Side-chain variants of a minibinder against a HigA family antidote protein

The starting design was a helical minibinder of 76 residues, modelled with its third helix lying against the target, an addiction module antidote protein of the HigA family from Sphingobacteriaceae. All structures and effects on binding described here were computed from predicted interfaces, and none was measured.

Target sequence: MNVVKDRYGNDLKIKAFHVGEYLREEIEARGLIKKVVAEKIGILPTHLSEILNGKRSLSVKTAVKLEDVLDGISADYWLSLQMQFDIQETKQELALTE

Starting design: SGRMPPEDRELLRNVFKNNPELLAMVKGEQSDAEKILMFLKIYSQVFGISPKEFRRQVKEGELSLDEIVEVALEAQ

Predicted structure:
């Protein structure tokens, strides 16, 4: 996404949320049961809970399996959200080193 | 249409103008569900509104999906 200016000409700071926040809201919006989702994508319910709470990253394999459960959403939607979050965290970490 | 503050409308227009793949999704190439997910992503990243808050604002009528589409089409 290209740099966007606010109304004062300053670069807009993009907020990045963990992919788990997006995934949790989609599961809830579809009325799906988290345990059932975890079983269908082949991970432990506790592992899914950790992803949804921002404690665990979403793997490429899990993102692909989610296509079968969350019809109409490609794996790259989730992975791009995670990548943007990781990039922003890394930039913050590097800024702290000088 | 008049719910969106003018400064937010201008900022959103610039987002669509600078991101042609988002414009393509709005033009009906994607499902309504995919469009909503795109709007949720844009609002969270641009305005800092969490996914949960975005869905609440839409459900409660504080945010109009139709107005977001209108802004995107203006950016063409």
């Amino acid at each position: 996404m290209n740099v966007v200016k606010d109304r004062y000409g300053n670069d807009l700071k993009i907020k990045a949320f963990h992919v788990g926040e997006y995934l949790r809201e989609e599961i809830e919006a579809r009325g799906l049961i988290k345990k059932v989702v975890a079983e269908k994508i082949g991970i432990l319910p506790t592992h899914l809970s950790e992803i949804l709470n921002g404690k665990r990253s979403l793997s490429v394999k899990t993102a692909v399996k989610l296509e079968d459960v969350l019809d109409g959403i490609s794996a790259d939607y989730w992975l791009s959200l995670q990548m943007q979050f990781d990039i922003q965290e890394t930039k913050q970490e590097l800024a702290l080193t000088e | 249409s008049g719910r969106m503050p003018p400064e937010d409308r201008e900022l959103l227009r610039n987002v669509f103008k600078n991101n042609p793949e988002l414009l393509a999704m709005v033009k009906g190439e994607q499902s309504d569900a995919e469009k909503i997910l795109m709007f949720l992503k844009i609002y969270s990243q641009v305005f800092g509104i969490s996914p949960k808050e975005f869905r609440r604002q839409v459900k409660e009528g504080e945010l109009s999906l139709d107005e977001i589409v209108e802004v995107a089409l203006e950016a063409q």

Along the binder's third helix, Leu37 rested on target Ile73 and Tyr77, Leu40 and Ser44 met target Tyr22, and Lys41 reached target Ser80 and Leu81. Near the end of that helix, binder Gln45 paired its backbone with that of target Lys15, and Val46 lay against target Leu12. The following loop and fourth helix covered target Phe17 and an acidic patch comprising Glu21, Glu25 and Glu26, while the first helix touched target Val4.

The first design carried p.Glu34Asp, in the binder's third helix, where the glutamate had only grazed target Gly72. The predicted effect on binding was neutral. Aspartate grazed the same glycine. Elsewhere, binder Asn18 and Asn19 gained contacts near the target's amino terminus, while Ser44 lost its packing on target Tyr22 and Gln45 its hydrogen bonds. These changes may have offset one another. The starting design remained the parent sequence, meaning the best so far and the basis for the next edit.

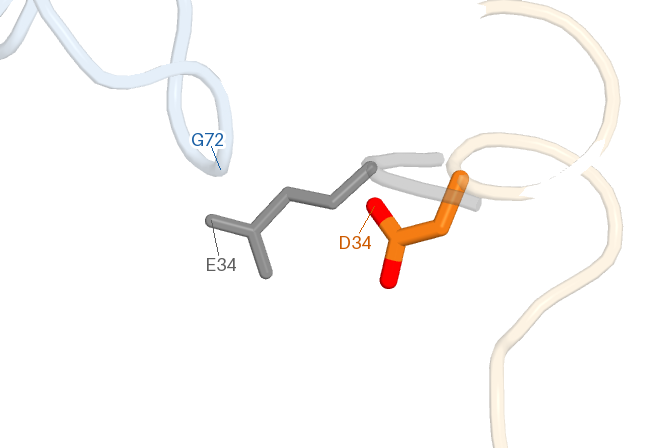
The p.Glu34Asp edit beside target Gly72, with the old side chain in gray, the new one in orange and the target in blue. The close-ups each come from a single predicted structure, whose polar contacts are dashed; the text follows the consensus of the predictions, so the two can differ.

In the loop after the third helix, p.Ile49Met replaced an isoleucine at the fringe of target Phe17. The expectation from the model was that binding would be unchanged. Methionine made equally marginal contact, suggesting that its longer, more flexible chain found no further surface to cover. The edit was not kept.

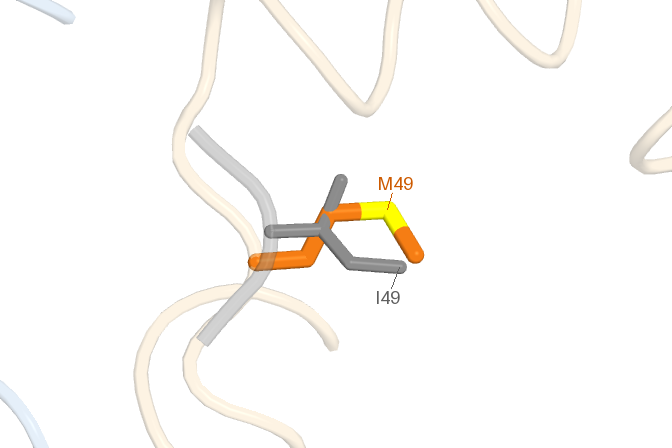
The p.Ile49Met edit, with no target residue near enough to be drawn.

The edit p.Lys41Leu removed a third-helix lysine that had hydrogen-bonded to target Ser80 and leaned on Leu81. When it came to modelled binding, this design was worse, and lysine was retained. Leucine only brushed target Tyr22 and Leu81, and hydrogen bonds were also lost from binder Leu37 to target Tyr77 and from binder Gln45 to target Lys15 and Gln84. A purely hydrocarbon side chain may have been a poor match for a site offering polar partners.

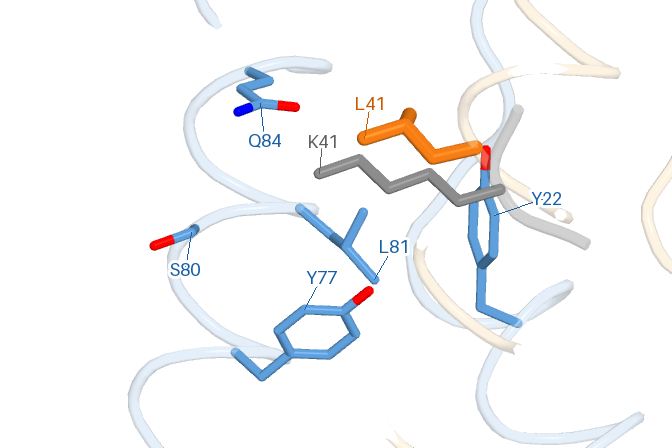
The p.Lys41Leu edit among target Tyr22, Tyr77, Ser80, Leu81 and Gln84.

Near the end of the third helix, p.Val46Ile enlarged a valine that sat against target Leu12. For this edit, predicted binding was higher. Isoleucine kept the same partner, and its extra carbon plausibly filled the space beside that hydrophobic residue more completely. This design became the parent sequence.

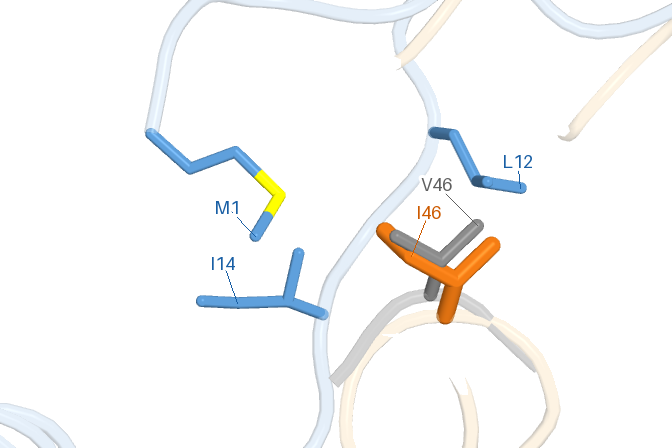
The p.Val46Ile edit with target Met1, Leu12 and Ile14.

The edit p.Ile49Val shortened the binder loop residue that skimmed target Phe17. Its computed effect on binding was positive, and it was carried forward alongside Ile46. Valine still made little contact with the ring, and binder Pro51 ceased to rest on target Glu25, so the contacts did not explain the gain.

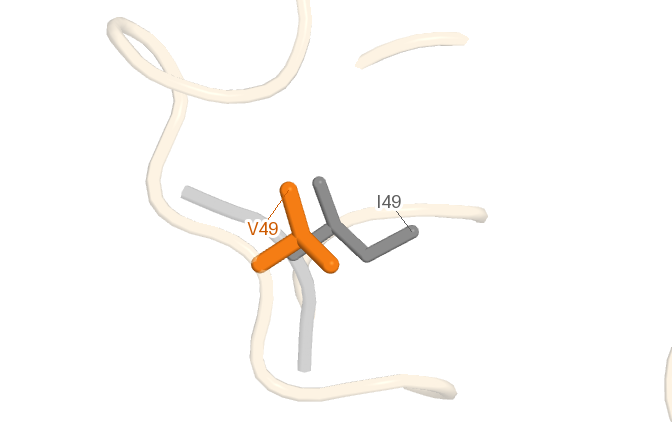
The p.Ile49Val edit, with no target residue within drawing distance.

With p.Ile46Tyr, an aromatic ring replaced the third-helix isoleucine, which had no consistent target contact in the model of the current parent sequence. The prediction was that binding would weaken greatly. Tyrosine lay against target Val4, whereas valine and isoleucine had met Leu12 in earlier models. The ring was probably too bulky for a site suited to compact, branched side chains, and isoleucine stayed.

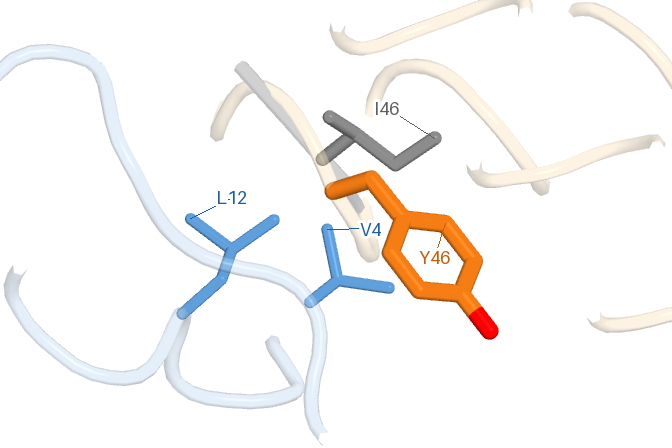
The p.Ile46Tyr edit with target Val4 and Leu12, the old binder overlaid on the new pose.

At the adjacent position, p.Gln45Phe replaced a glutamine that lay against target Ile14 and Lys15 and shared a backbone hydrogen bond with the latter. Here, modelled binding got worse. Phenylalanine preserved that bond and touched target Met1, Ile14, Ala16, Leu81 and Gln84, while binder Pro51 regained target Glu25. The wider contact may not have compensated for losing an amide able to hydrogen-bond in this partly polar site. The edit was set aside.

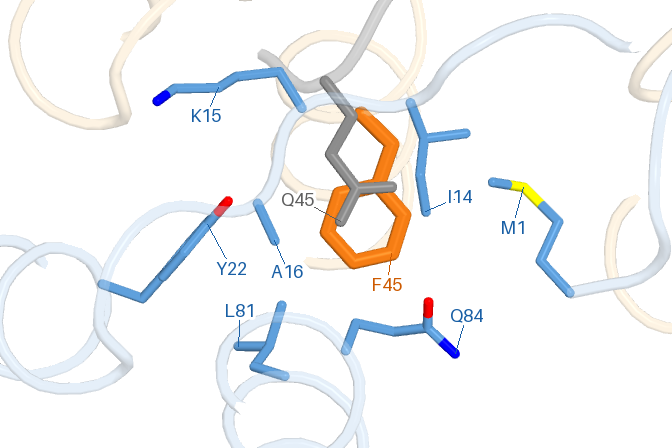
The p.Gln45Phe edit among target Met1, Ile14, Lys15, Ala16, Leu81 and Gln84.

The edit p.Leu40Arg placed a positive charge in the third helix, where leucine had rested on target Tyr22. For this design, predicted binding held steady. Arginine maintained the tyrosine contact and formed a salt bridge with target Glu26, while binder Arg55 exchanged Glu26 for target Glu25 and Glu28. Rearranging these charge pairs apparently brought little net benefit, and the parent sequence was unchanged.

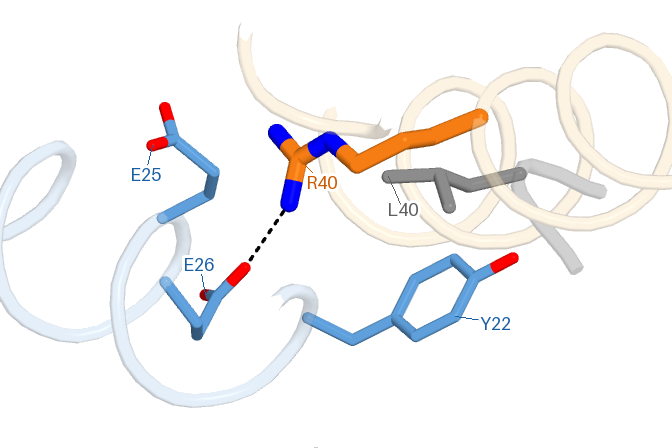
The p.Leu40Arg edit with target Tyr22, Glu25 and Glu26.

In the binder's first helix, p.Asn14Met replaced an asparagine in contact with target Arg7. The effect on computed binding was neutral. Methionine gave up that contact and only brushed target Val4 and Lys5, which suggested that neither side chain contributed much. Asparagine was retained.

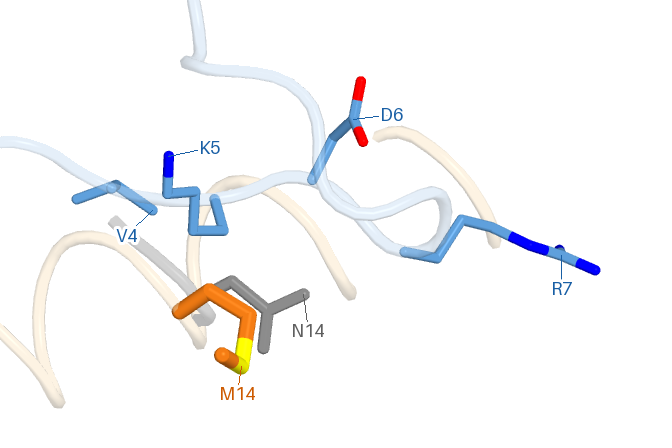
The p.Asn14Met edit beside target Val4, Lys5, Asp6 and Arg7.

The edit p.Glu34Asp then recurred, now alongside Ile46 and Val49, with the glutamate again just reaching target Gly72. The model suggested that binding would be unchanged. Aspartate made the same faint contact, so the length of this acidic side chain seemed unimportant in either background. The edit was not adopted.

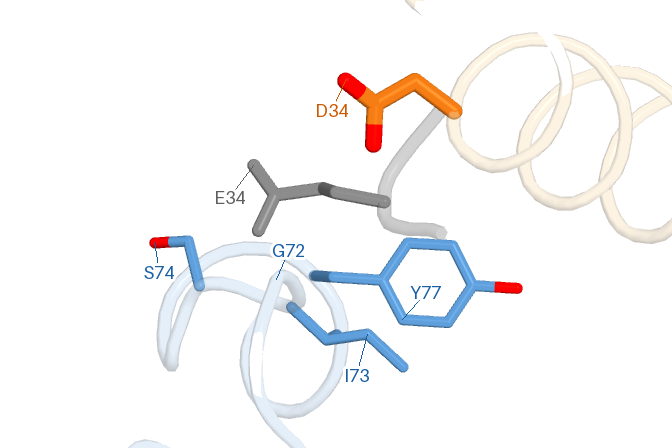
The p.Glu34Asp edit with target Gly72, Ile73, Ser74 and Tyr77.

The next design carried p.Leu40Phe, exchanging the leucine against target Tyr22 for an aromatic residue. In this case predicted binding got worse, and leucine was kept. Phenylalanine still met the tyrosine, but binder Ser44 lost contact with target Phe17. Binder Leu22 also reached target Met1, and Arg55 again moved from target Glu26 to Glu25 and Glu28. Because that move had also accompanied the neutral arginine edit, the likelier cause was a rigid ring disturbing the seating of the helix.

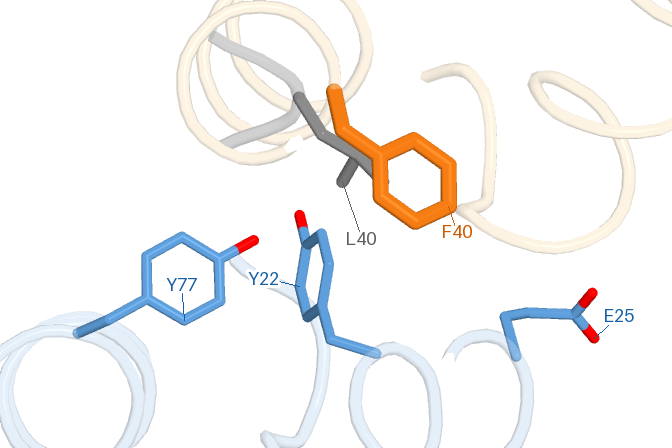
The p.Leu40Phe edit with target Tyr22, Glu25 and Tyr77.

The edit p.Leu40Ala cut the same leucine, which faced target Tyr22, back to a methyl group. For this edit, modelled binding was lower. Alanine remained in touch with the tyrosine, and binder Met25 and Glu34 gained contacts with target Tyr77 and Gly72, respectively. Taken together, the variants suggested that position 40 needed a sizeable but pliable aliphatic segment, which leucine and the stem of arginine could both supply. The parent sequence stood.

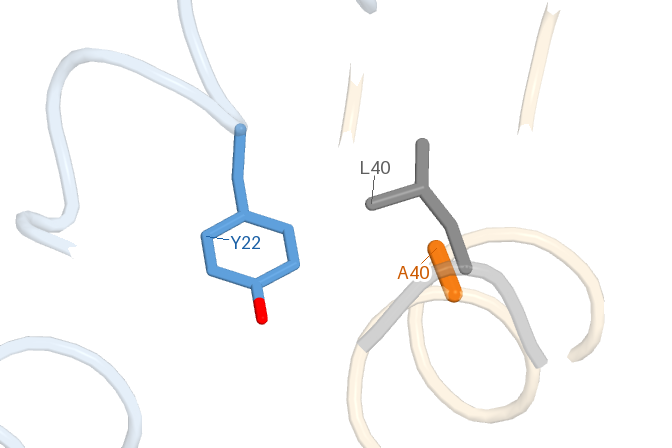
The p.Leu40Ala edit beside target Tyr22.

Also in the third helix, p.Met38Val replaced a methionine that had no persistent contact with the target. The predicted effect on binding was negative, and the edit was dropped. Valine had no such contact either, leaving the result unexplained by the interface. One possibility was that valine, which is less favorable in helices than methionine, altered the binder's own structure.

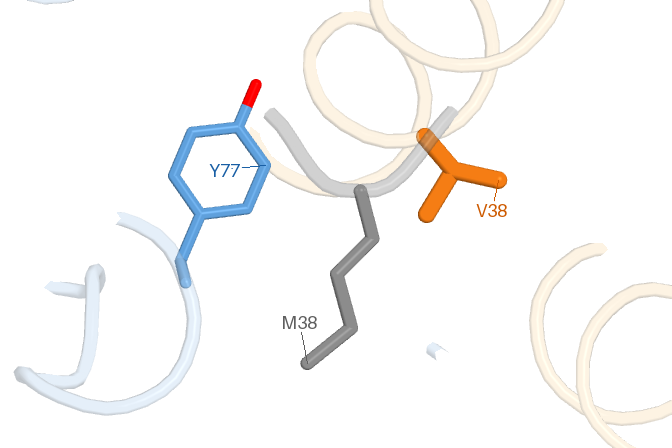
The p.Met38Val edit near target Tyr77.

The edit p.Leu37Trp enlarged the third-helix leucine seated on target Ile73 and Tyr77. The expectation from the model was that binding would weaken sharply. Tryptophan retained both partners and made a backbone hydrogen bond to Tyr77, and binder Pro51 regained target Glu25, so the contacts alone did not account for the loss. The indole may have been too large to settle into a hydrophobic site that accommodated leucine. It was not carried forward.

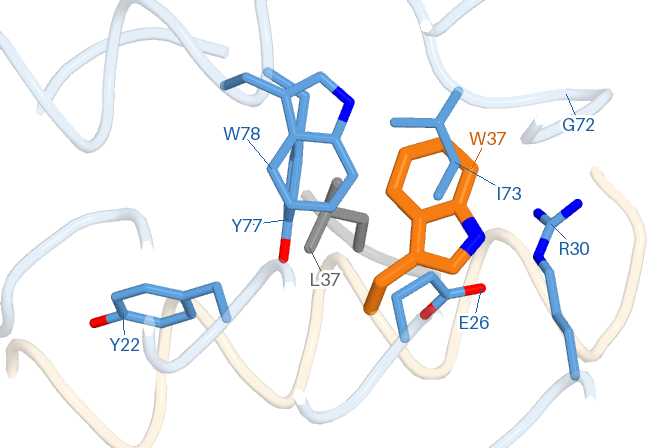
The p.Leu37Trp edit among target Tyr22, Glu26, Arg30, Gly72, Ile73, Tyr77 and Trp78.

With p.Gln45Arg, a charged residue replaced the glutamine that lay along target Ile14 and Lys15. When it came to computed binding, this design was far worse. Arginine kept only Ile14, losing both the packing and the backbone hydrogen bond with Lys15. Its length, or its charge near that lysine, may have disrupted the backbone pairing, which would fit the smaller penalty for phenylalanine, where the pairing survived. Glutamine was retained.

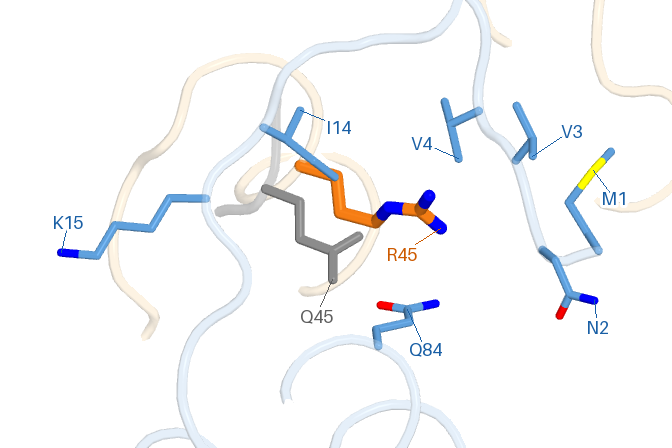
The p.Gln45Arg edit with target Met1, Val4, Ile14, Lys15 and Gln84.

The edit p.Lys41Ser shortened the third-helix lysine, which in this parent sequence lay against target Tyr77 and Leu81. For this design, predicted binding was higher, and the edit was kept. Serine sat against target Tyr22 and hydrogen-bonded to Tyr77. Binder Leu22 and Gln45 both gained contact with target Met1, and the salt bridge from binder Arg55 moved from target Glu26 to Glu25. Given the earlier result with leucine, a small polar group seemed to suit the space between these tyrosines better than a larger or purely hydrophobic one.

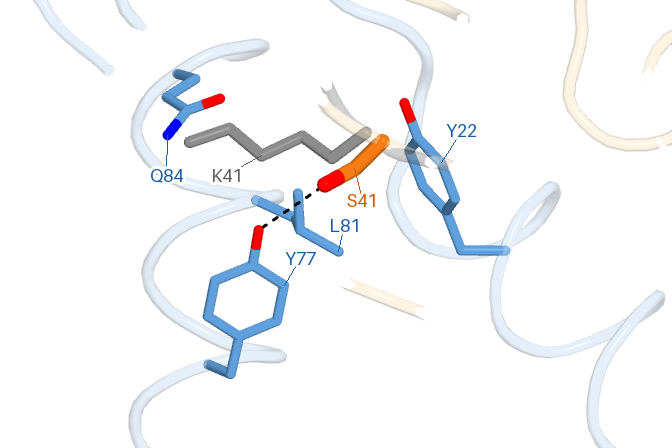
The p.Lys41Ser edit among target Tyr22, Tyr77, Leu81 and Gln84.

The best design overall therefore combined p.Lys41Ser, p.Val46Ile and p.Ile49Val. It ranked far above the starting design in predicted binding, and its interface was modelled with confidence.

Final design: SGRMPPEDRELLRNVFKNNPELLAMVKGEQSDAEKILMFLSIYSQIFGVSPKEFRRQVKEGELSLDEIVEVALEAQ

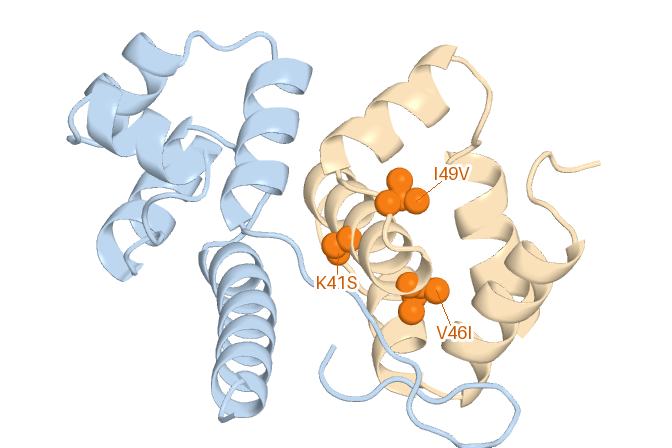
The whole final complex, with the target in pale blue, the binder in pale orange and the side chains that differ from the start as orange spheres.

Against this target, the predictions favored a helix laid across the aromatic and aliphatic surface formed by target Tyr22, Ile73, Tyr77, Trp78 and Leu81. On the binder, they favored leucine at position 37, leucine or the comparably ranked arginine at 40, and a small hydrogen-bonding serine at 41. Glutamine was preferred at 45, where in the final model it bonded to the backbone of target Lys15 and to Gln84, and isoleucine at 46, against target Leu12. Methionine at 38, which touched target Tyr77 in the final model, and valine at 49 were also favored, for less evident reasons. Binder Ser44, Ser50 and Pro51 covered target Phe17, and Arg55 paired with the target's acidic patch, although these positions were never varied.

The predictions were indifferent to the edits tried at binder positions 14 and 34. They disfavored aromatic rings at 37, 40, 45 and 46, valine at 38, alanine at 40, leucine at 41 and arginine at 45. Along the central helix, modelled binding was best served by moderately sized aliphatic side chains interspersed with neutral polar ones.